The starting design was a 64-residue minibinder that laid four strands across a largely helical patch of a bacterial MPN domain-containing protein.

The target sequence was: METLYTFSAPVTEHQILEKAVEILESRLVSGNAFTRPNDTKAFLRCKLGEYEREVFGIMLLNNQHQLIEFNELFFGTIDSASVYPREVVKLVLERNASAVIFAHNHPSGDATPSQADRRITERLKDALALVDVRVLDHIVVGSDCVSFAERGWL

The binder began as: MRYELLEYDGNVFFLRDKKTGNLRVVVFDPDSGKEYAFEFKKEDTDYYKDEILAVIKKYLESLR

The two are predicted to dock like this:
Amino acid sequence: METLYTFSAPVTEHQILEKAVEILESRLVSGNAFTRPNDTKAFLRCKLGEYEREVFGIMLLNNQHQLIEFNELFFGTIDSASVYPREVVKLVLERNASAVIFAHNHPSGDATPSQADRRITERLKDALALVDVRVLDHIVVGSDCVSFAERGWL
Amino acid sequence: MRYELLEYDGNVFFLRDKKTGNLRVVVFDPDSGKEYAFEFKKEDTDYYKDEILAVIKKYLESLR
Repeated sequence: METLYTFSAPVTEHQILEKAVEILESRLVSGNAFTRPNDTKAFLRCKLGEYEREVFGIMLLNNQHQLIEFNELFFGTIDSASVYPREVVKLVLERNASAVIFAHNHPSGDATPSQADRRITERLKDALALVDVRVLDHIVVGSDCVSFAERGWL
Repeated sequence: MRYELLEYDGNVFFLRDKKTGNLRVVVFDPDSGKEYAFEFKKEDTDYYKDEILAVIKKYLESLR
């Protein structure tokens, strides 16, 4: 049996996207975001795909890898000086997260990760290891998504 | 979560290790841009912030 949704009146594209985010978020809150990669990528495409500049975000996960919340950490070109490991560590501790998935978009549509993307990921992984928080993946959002974990970089 | 945040002061995190009861202190050193972790056994001392920070400061100064 599939779940059916009804809209009481015609809806805009924005309203459809908002409902899709709500559904995908609900699946990630109740399920394992890391073992549901298509749902995770779809969620991140909806959250980050429309930005016209780079946005760096973080999925905060509990011990069962269920979504606690998604946070947009930084707006702009990503380099080693733009995302502070101390602030990421503070956030994960305050939210009691056990694991994270990083994400950012490339407005060009080309999801190929840069060398800077890889460096900041490793930097954050090292800092989070000090507090026993795992980095499960980093997803780059373009016209499609690229996963660091699928490429063996995590 | 293994670690409970006891206190935070900008670049120093005081954590309780819930599995061992030890104090874990994580420092993001602005001078070096590096982060460090220190472990203090629960039976060696009751938590006393100033004494712990003095030990850490002396160690970090020795690295320069």

Every structure and binding verdict here came from prediction, not measurement.

At the centre, binder F13 rested on target R86, V89, K90 and L93, and binder F28 on P85, R86, V89 and A127. Binder L5 and L15 met target L93, Y8 met K90, and M1 and Y3 covered N96 and V131 to V133. On the other flank, binder R24 hydrogen-bonded to the backbone of target L130, V26 leaned on that leucine, and E35 formed a salt bridge with target R123.

The first variant combined M to D at position 1, F to Y at position 28, E to W at position 35 and T to E at position 45. The bottom line was far poorer predicted binding. Three interface residues had changed together and no reliable pose remained, so no single mutation could be blamed.

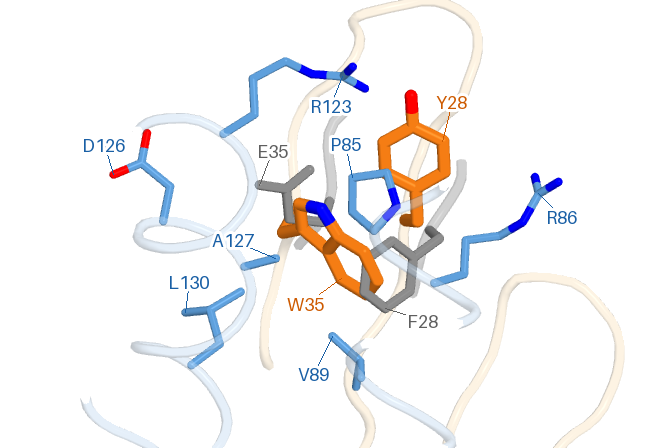
Positions 35 (E to W) and 28 (F to Y) near target R86, R123 and L130, with old side chains gray, new ones orange and target residues blue. Throughout, dashed lines are the polar contacts of just the one model drawn; the text goes by what most predictions agree on, which may be fewer bonds.

With F to Q at position 13 and A to L at position 37, the binder was expected to bind far less avidly. It could not be placed with confidence. Losing the central ring was a plausible cause, though the larger leucine beside target L130 may have contributed.

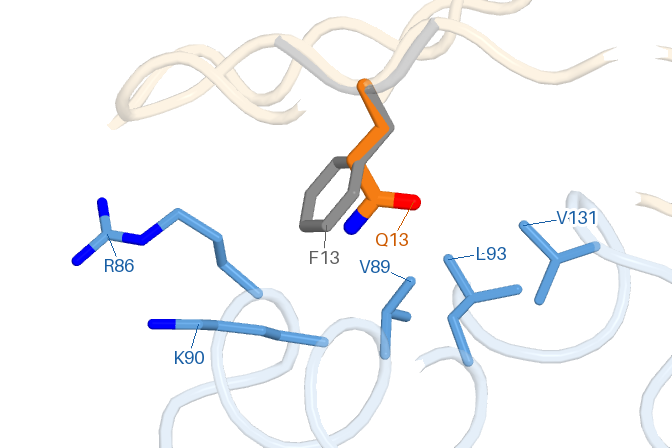
F to Q at position 13, overlaid on the earlier pose near target V89, K90 and L93.

For F to I at position 13, R to N at position 24, Y to W at position 36 and A to K at position 37, predicted affinity was similar to the start. Binder I13 reached only target V89 and K90, and N24 lost the hydrogen bond. New contacts, binder K37 on target L130 and R2 paired with D132, perhaps compensated. The starting design stayed.

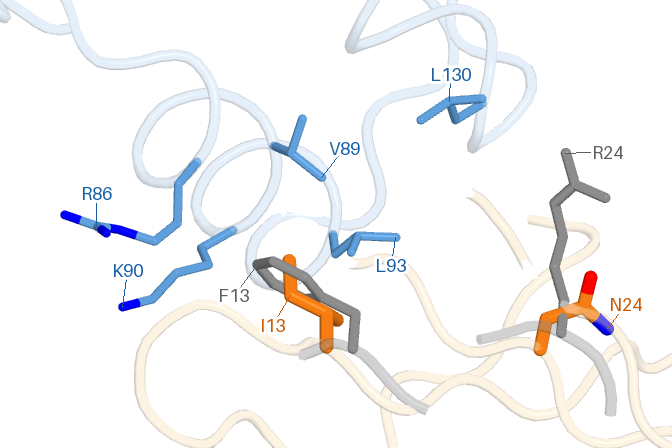
Positions 13 (F to I) and 24 (R to N), with target V89, K90 and L130.

The computed outlook for G to H at position 10 with N to D at position 11 was positive. This loop had only grazed target R86; now H10 made a backbone hydrogen bond to it and D11 a salt bridge. Pairing a carboxylate with that arginine probably helped, and this became the working design.

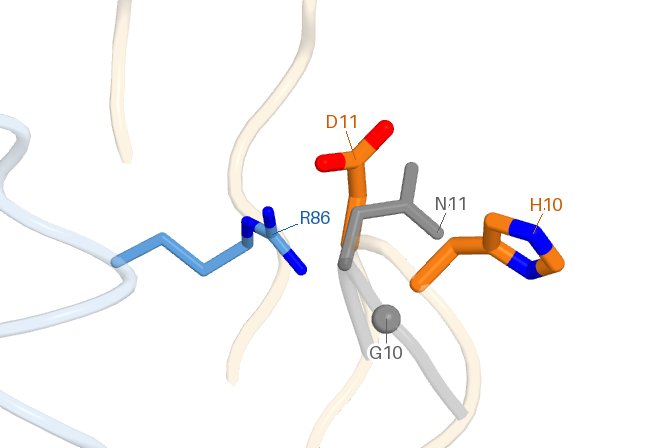
Positions 11 (N to D) and 10 (G to H) beside target R86.

E to Q at position 35 yielded a binder predicted to grip more firmly. In the working design, E35 no longer paired with target R123 and lay only against L130, whereas Q35 reached both A127 and L130. A neutral amide presumably suited that nonpolar patch better than an unpaired charge. The mutation was kept.

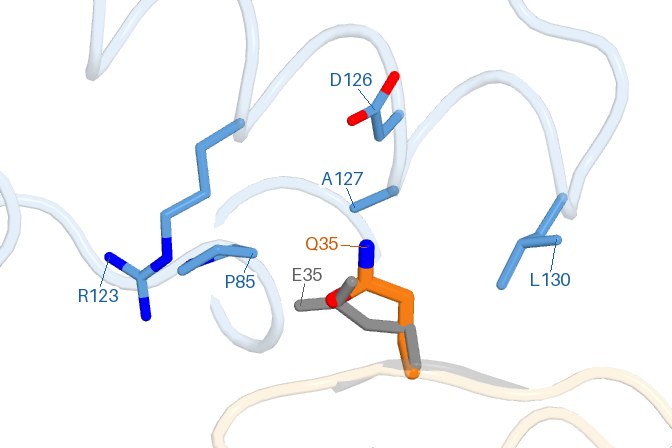
E to Q at position 35, with target R123, A127 and L130.

When L to Y at position 15 was introduced, modelled binding became much looser. The leucine had only brushed target L93 and V131, yet tyrosine left no convincing pose, suggesting little room for a large, polar-tipped ring.

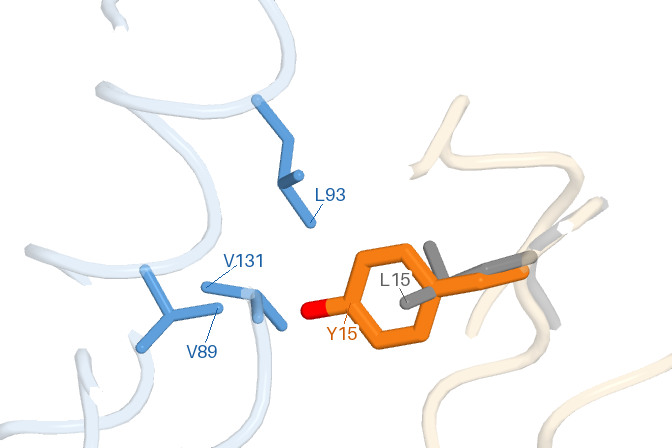
L to Y at position 15, overlaid on the earlier pose near target L93 and V131.

Next came M to Q at position 1, Y to Q at position 8, L to F at position 15 and Q to W at position 35. The predicted verdict was much poorer binding. The binder shifted, with W35 lying on target R86, V89, K90 and L93 instead of A127 and L130, while binder Y3 and L5 lost their contacts.

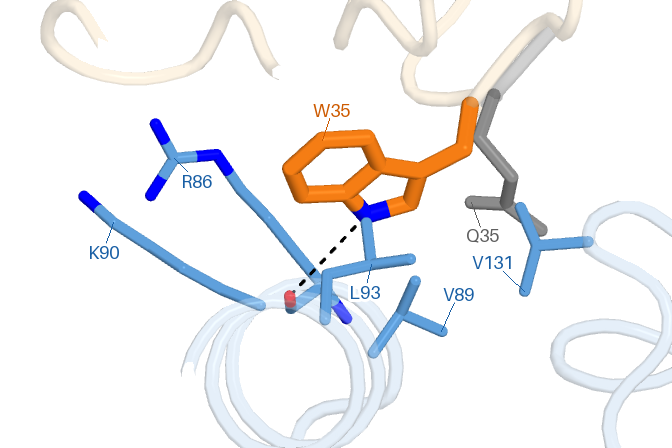
Q to W at position 35 near target R86, V89 and L93, with the old binder overlaid on the new pose.

With F to Y at position 28 alone, the binder was predicted to bind less avidly. The tyrosine gained a hydrogen bond to the backbone of target A127 but left P85. The new bond apparently did not repay moving the ring and burying a hydroxyl.

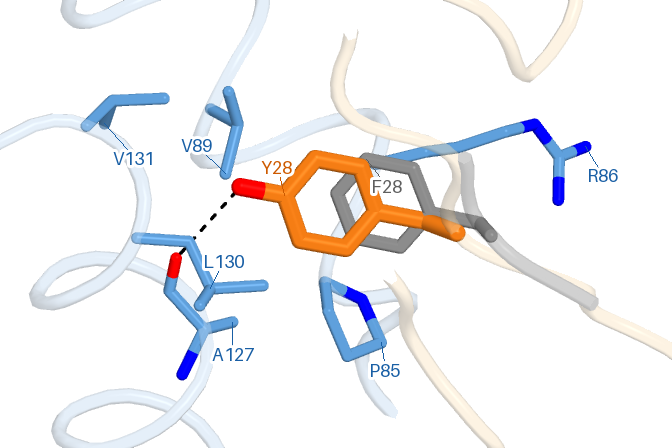
F to Y at position 28, with target P85, V89 and A127.

For M to E at position 1, computed affinity was lower than the working design's. Methionine had rested on target L93 and N96; glutamate left L93, touching target N63 and making a backbone hydrogen bond with N96. The hydrophobic contact seemed to be worth more.

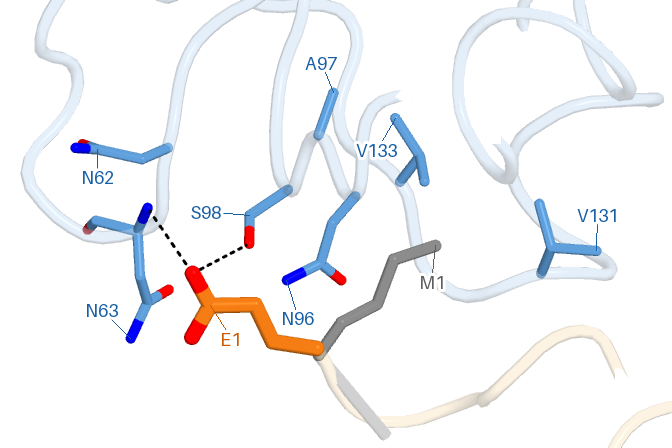
M to E at position 1, with target N63 and N96.

The predicted outlook for Q to F at position 35 was strongly negative. The ring kept target A127 and L130 and spread onto P85, R86 and V89, while binder F28 lost P85 and V89. The two phenylalanines probably competed for one surface.

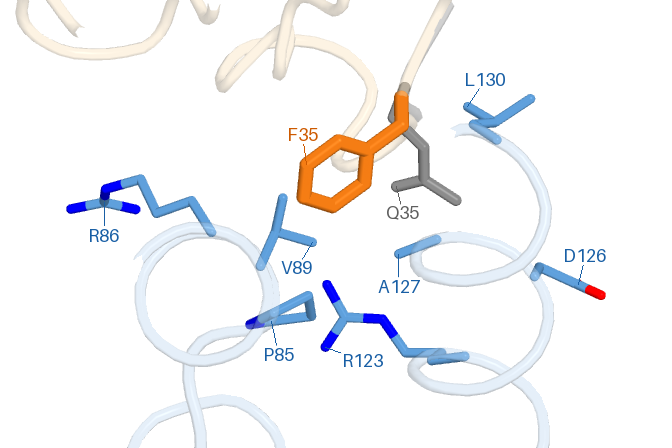
Q to F at position 35, with target P85, V89 and L130.

Y to V at position 8 with H to G at position 10 gave a modelled grip about as firm as before. Valine gave up tyrosine's hydrogen bond and packing with target K90, while binder F13 gained V89 and L93, perhaps in compensation. Position 10 only skimmed target R86 either way. The working design stood.

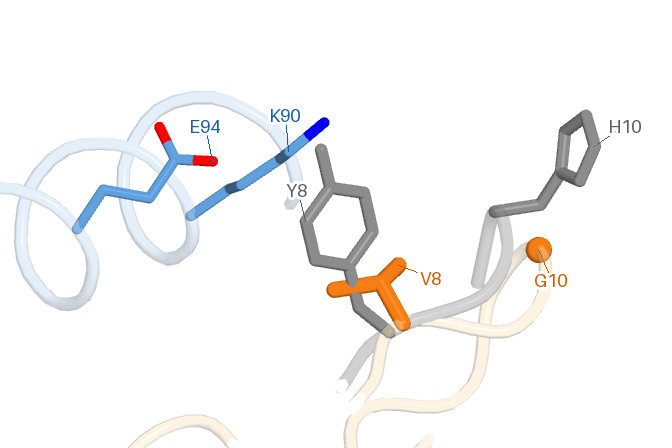
Positions 8 (Y to V) and 10 (H to G), with target K90 and E94.

Introducing M to D at position 1, Y to E at position 8, F to W at position 13 and F to Y at position 28 made predicted binding far looser. No dependable pose emerged. Two packing residues had become acidic and both central rings had grown, so the causes could not be separated.

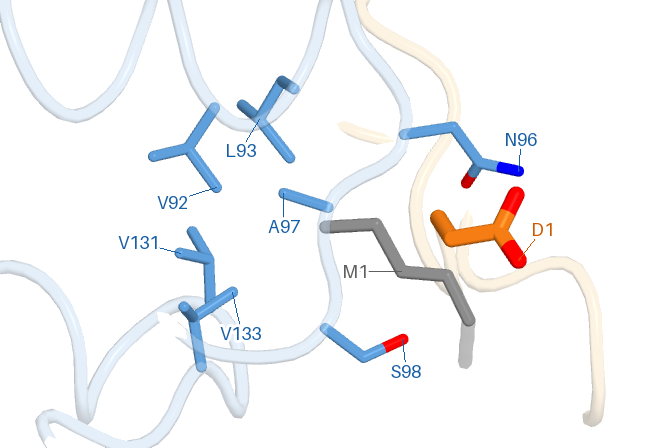
M to D at position 1, overlaid on the earlier pose near target L93 and N96.

Another variant carried L to R at position 15, R to S at position 24, V to L at position 26 and F to W at position 28. The upshot was far poorer computed binding, without a trustworthy pose. Charge near target L93, a side chain too short to reach the L130 backbone, or central crowding could each have contributed.

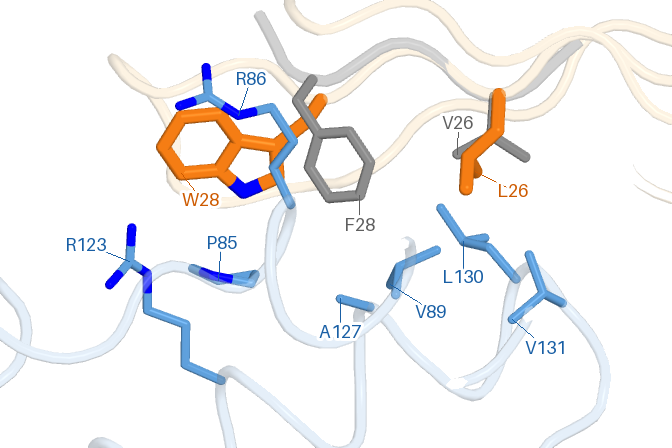
Positions 28 (F to W) and 26 (V to L), overlaid on the earlier pose near target V89 and L130.

With Y to V at position 8, H to G at position 10, D to E at position 31 and Y to K at position 48, the binder was expected to bind more avidly. V8 let go of target K90, G10 made a backbone hydrogen bond to R86, and F13 gained V89 and L93. The first two mutations had been neutral together, which implicated positions 31 or 48, but neither held a steady target contact to explain it. All four were carried forward.

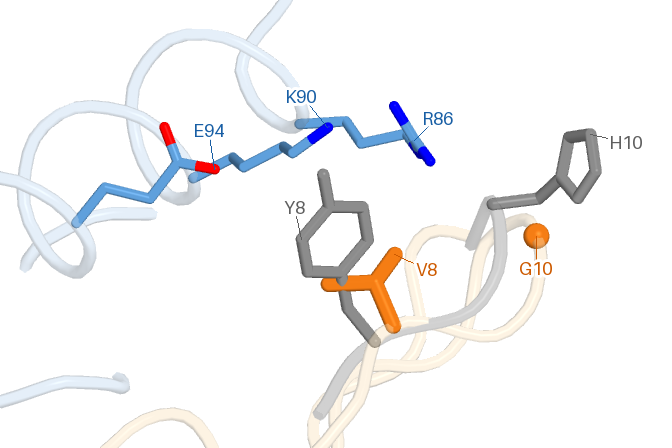
Positions 8 (Y to V) and 10 (H to G), with target R86, K90 and E94.

For Q to N at position 35, predicted affinity was much lower. One methylene shorter, the amide scarcely reached target A127 and L130, and binder A37 also lost its hold on L130. Length appeared to matter as well as neutrality.

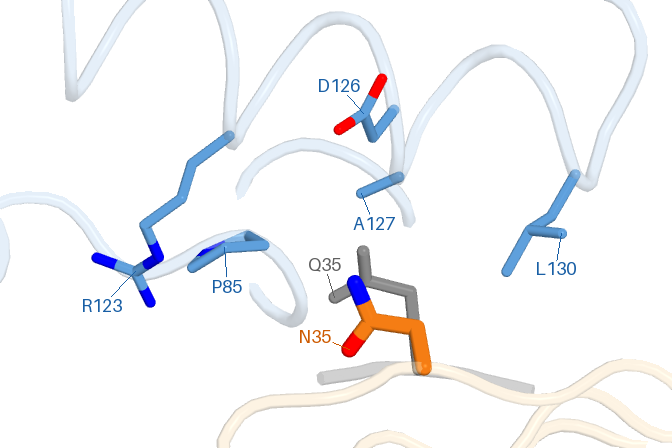
Q to N at position 35, with target A127 and L130.

The modelled outlook for R to K at position 24 with Q to R at position 35 was sharply negative. K24 preserved the bond to the target L130 backbone, but R35 brought positive charge close to target R123, and binder V26 and A37 came off L130. Repulsion was a likely contributor.

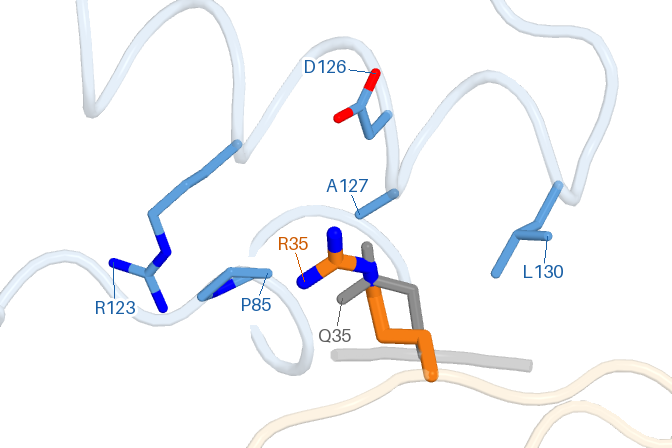
Q to R at position 35, with target R123, A127 and L130.

F to E at position 13, L to E at position 15, F to Y at position 28 and Q to R at position 35 yielded a far weaker predicted grip. The binder found no settled placement. Two carboxylates facing the nonpolar surface around target L93 probably compounded the other changes.

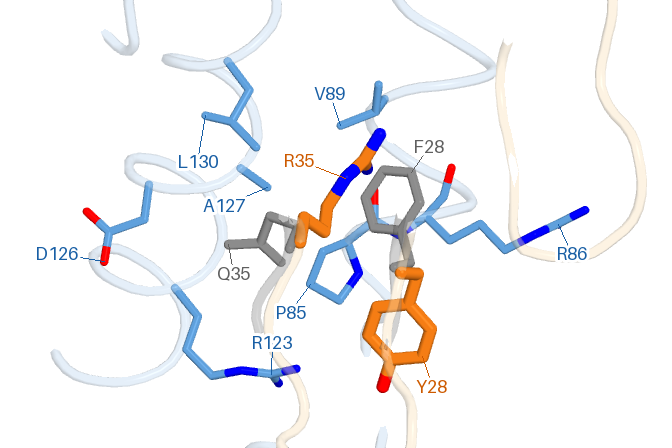
Positions 35 (Q to R) and 28 (F to Y), overlaid on the earlier pose near target P85 and R123.

When L to Q at position 5 and F to Y at position 28 were introduced, computed binding loosened greatly, and the pose became uncertain. Y28 alone had cost less in an earlier background, suggesting that the leucine's contact with target L93 mattered too.

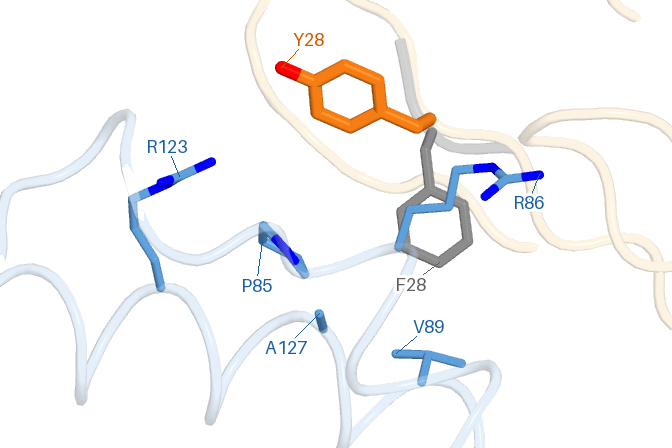
F to Y at position 28, overlaid on the earlier pose near target P85 and V89.

The verdict on A to V at position 37 with K to D at position 48 was poorer predicted binding. Valine still met target L130, but binder V26 lost that contact, Q35 lost A127 and M1 lost L93. Extra bulk may have nudged the sheet, although D48, which made no stable target contact, could not be excluded.

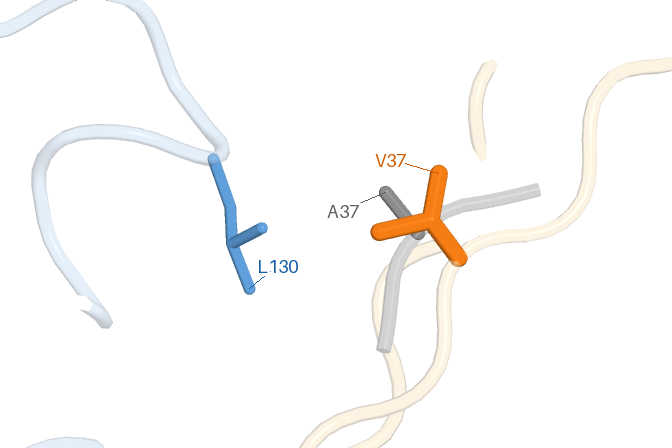
A to V at position 37 beside target L130.

The best design therefore differed from the start by V8, D11, E31, Q35 and K48, with position 10 back to glycine. It had a confidently modelled interface and was predicted to bind far better than the start.

Its sequence was: MRYELLEVDGDVFFLRDKKTGNLRVVVFDPESGKQYAFEFKKEDTDYKKDEILAVIKKYLESLR

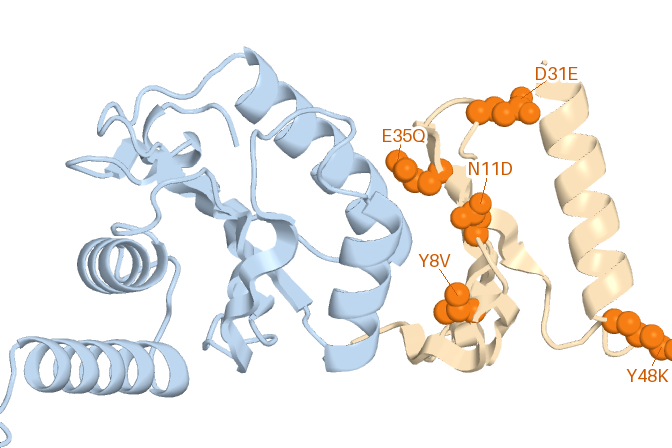
The final complex, with the target pale blue, the binder pale orange and side chains differing from the start as orange spheres.

The predictions favored a hydrophobic centre, with binder F13 and F28 covering the target helix from P85 to L93, supported by M1, Y3 and L5. Beside it, they favored a loop offering target R86 an aspartate at position 11 and a backbone hydrogen bond from position 10. Around target L130, glutamine was the best residue tried at binder position 35, accompanied by compact V26 and A37 and a hydrogen bond from R24. Binder Y8 was dispensable, and isoleucine at 13 was tolerated in one combination. The predictions disfavored tyrosine at 15 or 28, an acid at 1, a shorter, aromatic or positive residue at 35, and combinations that put polar side chains at 5, 13 or 15.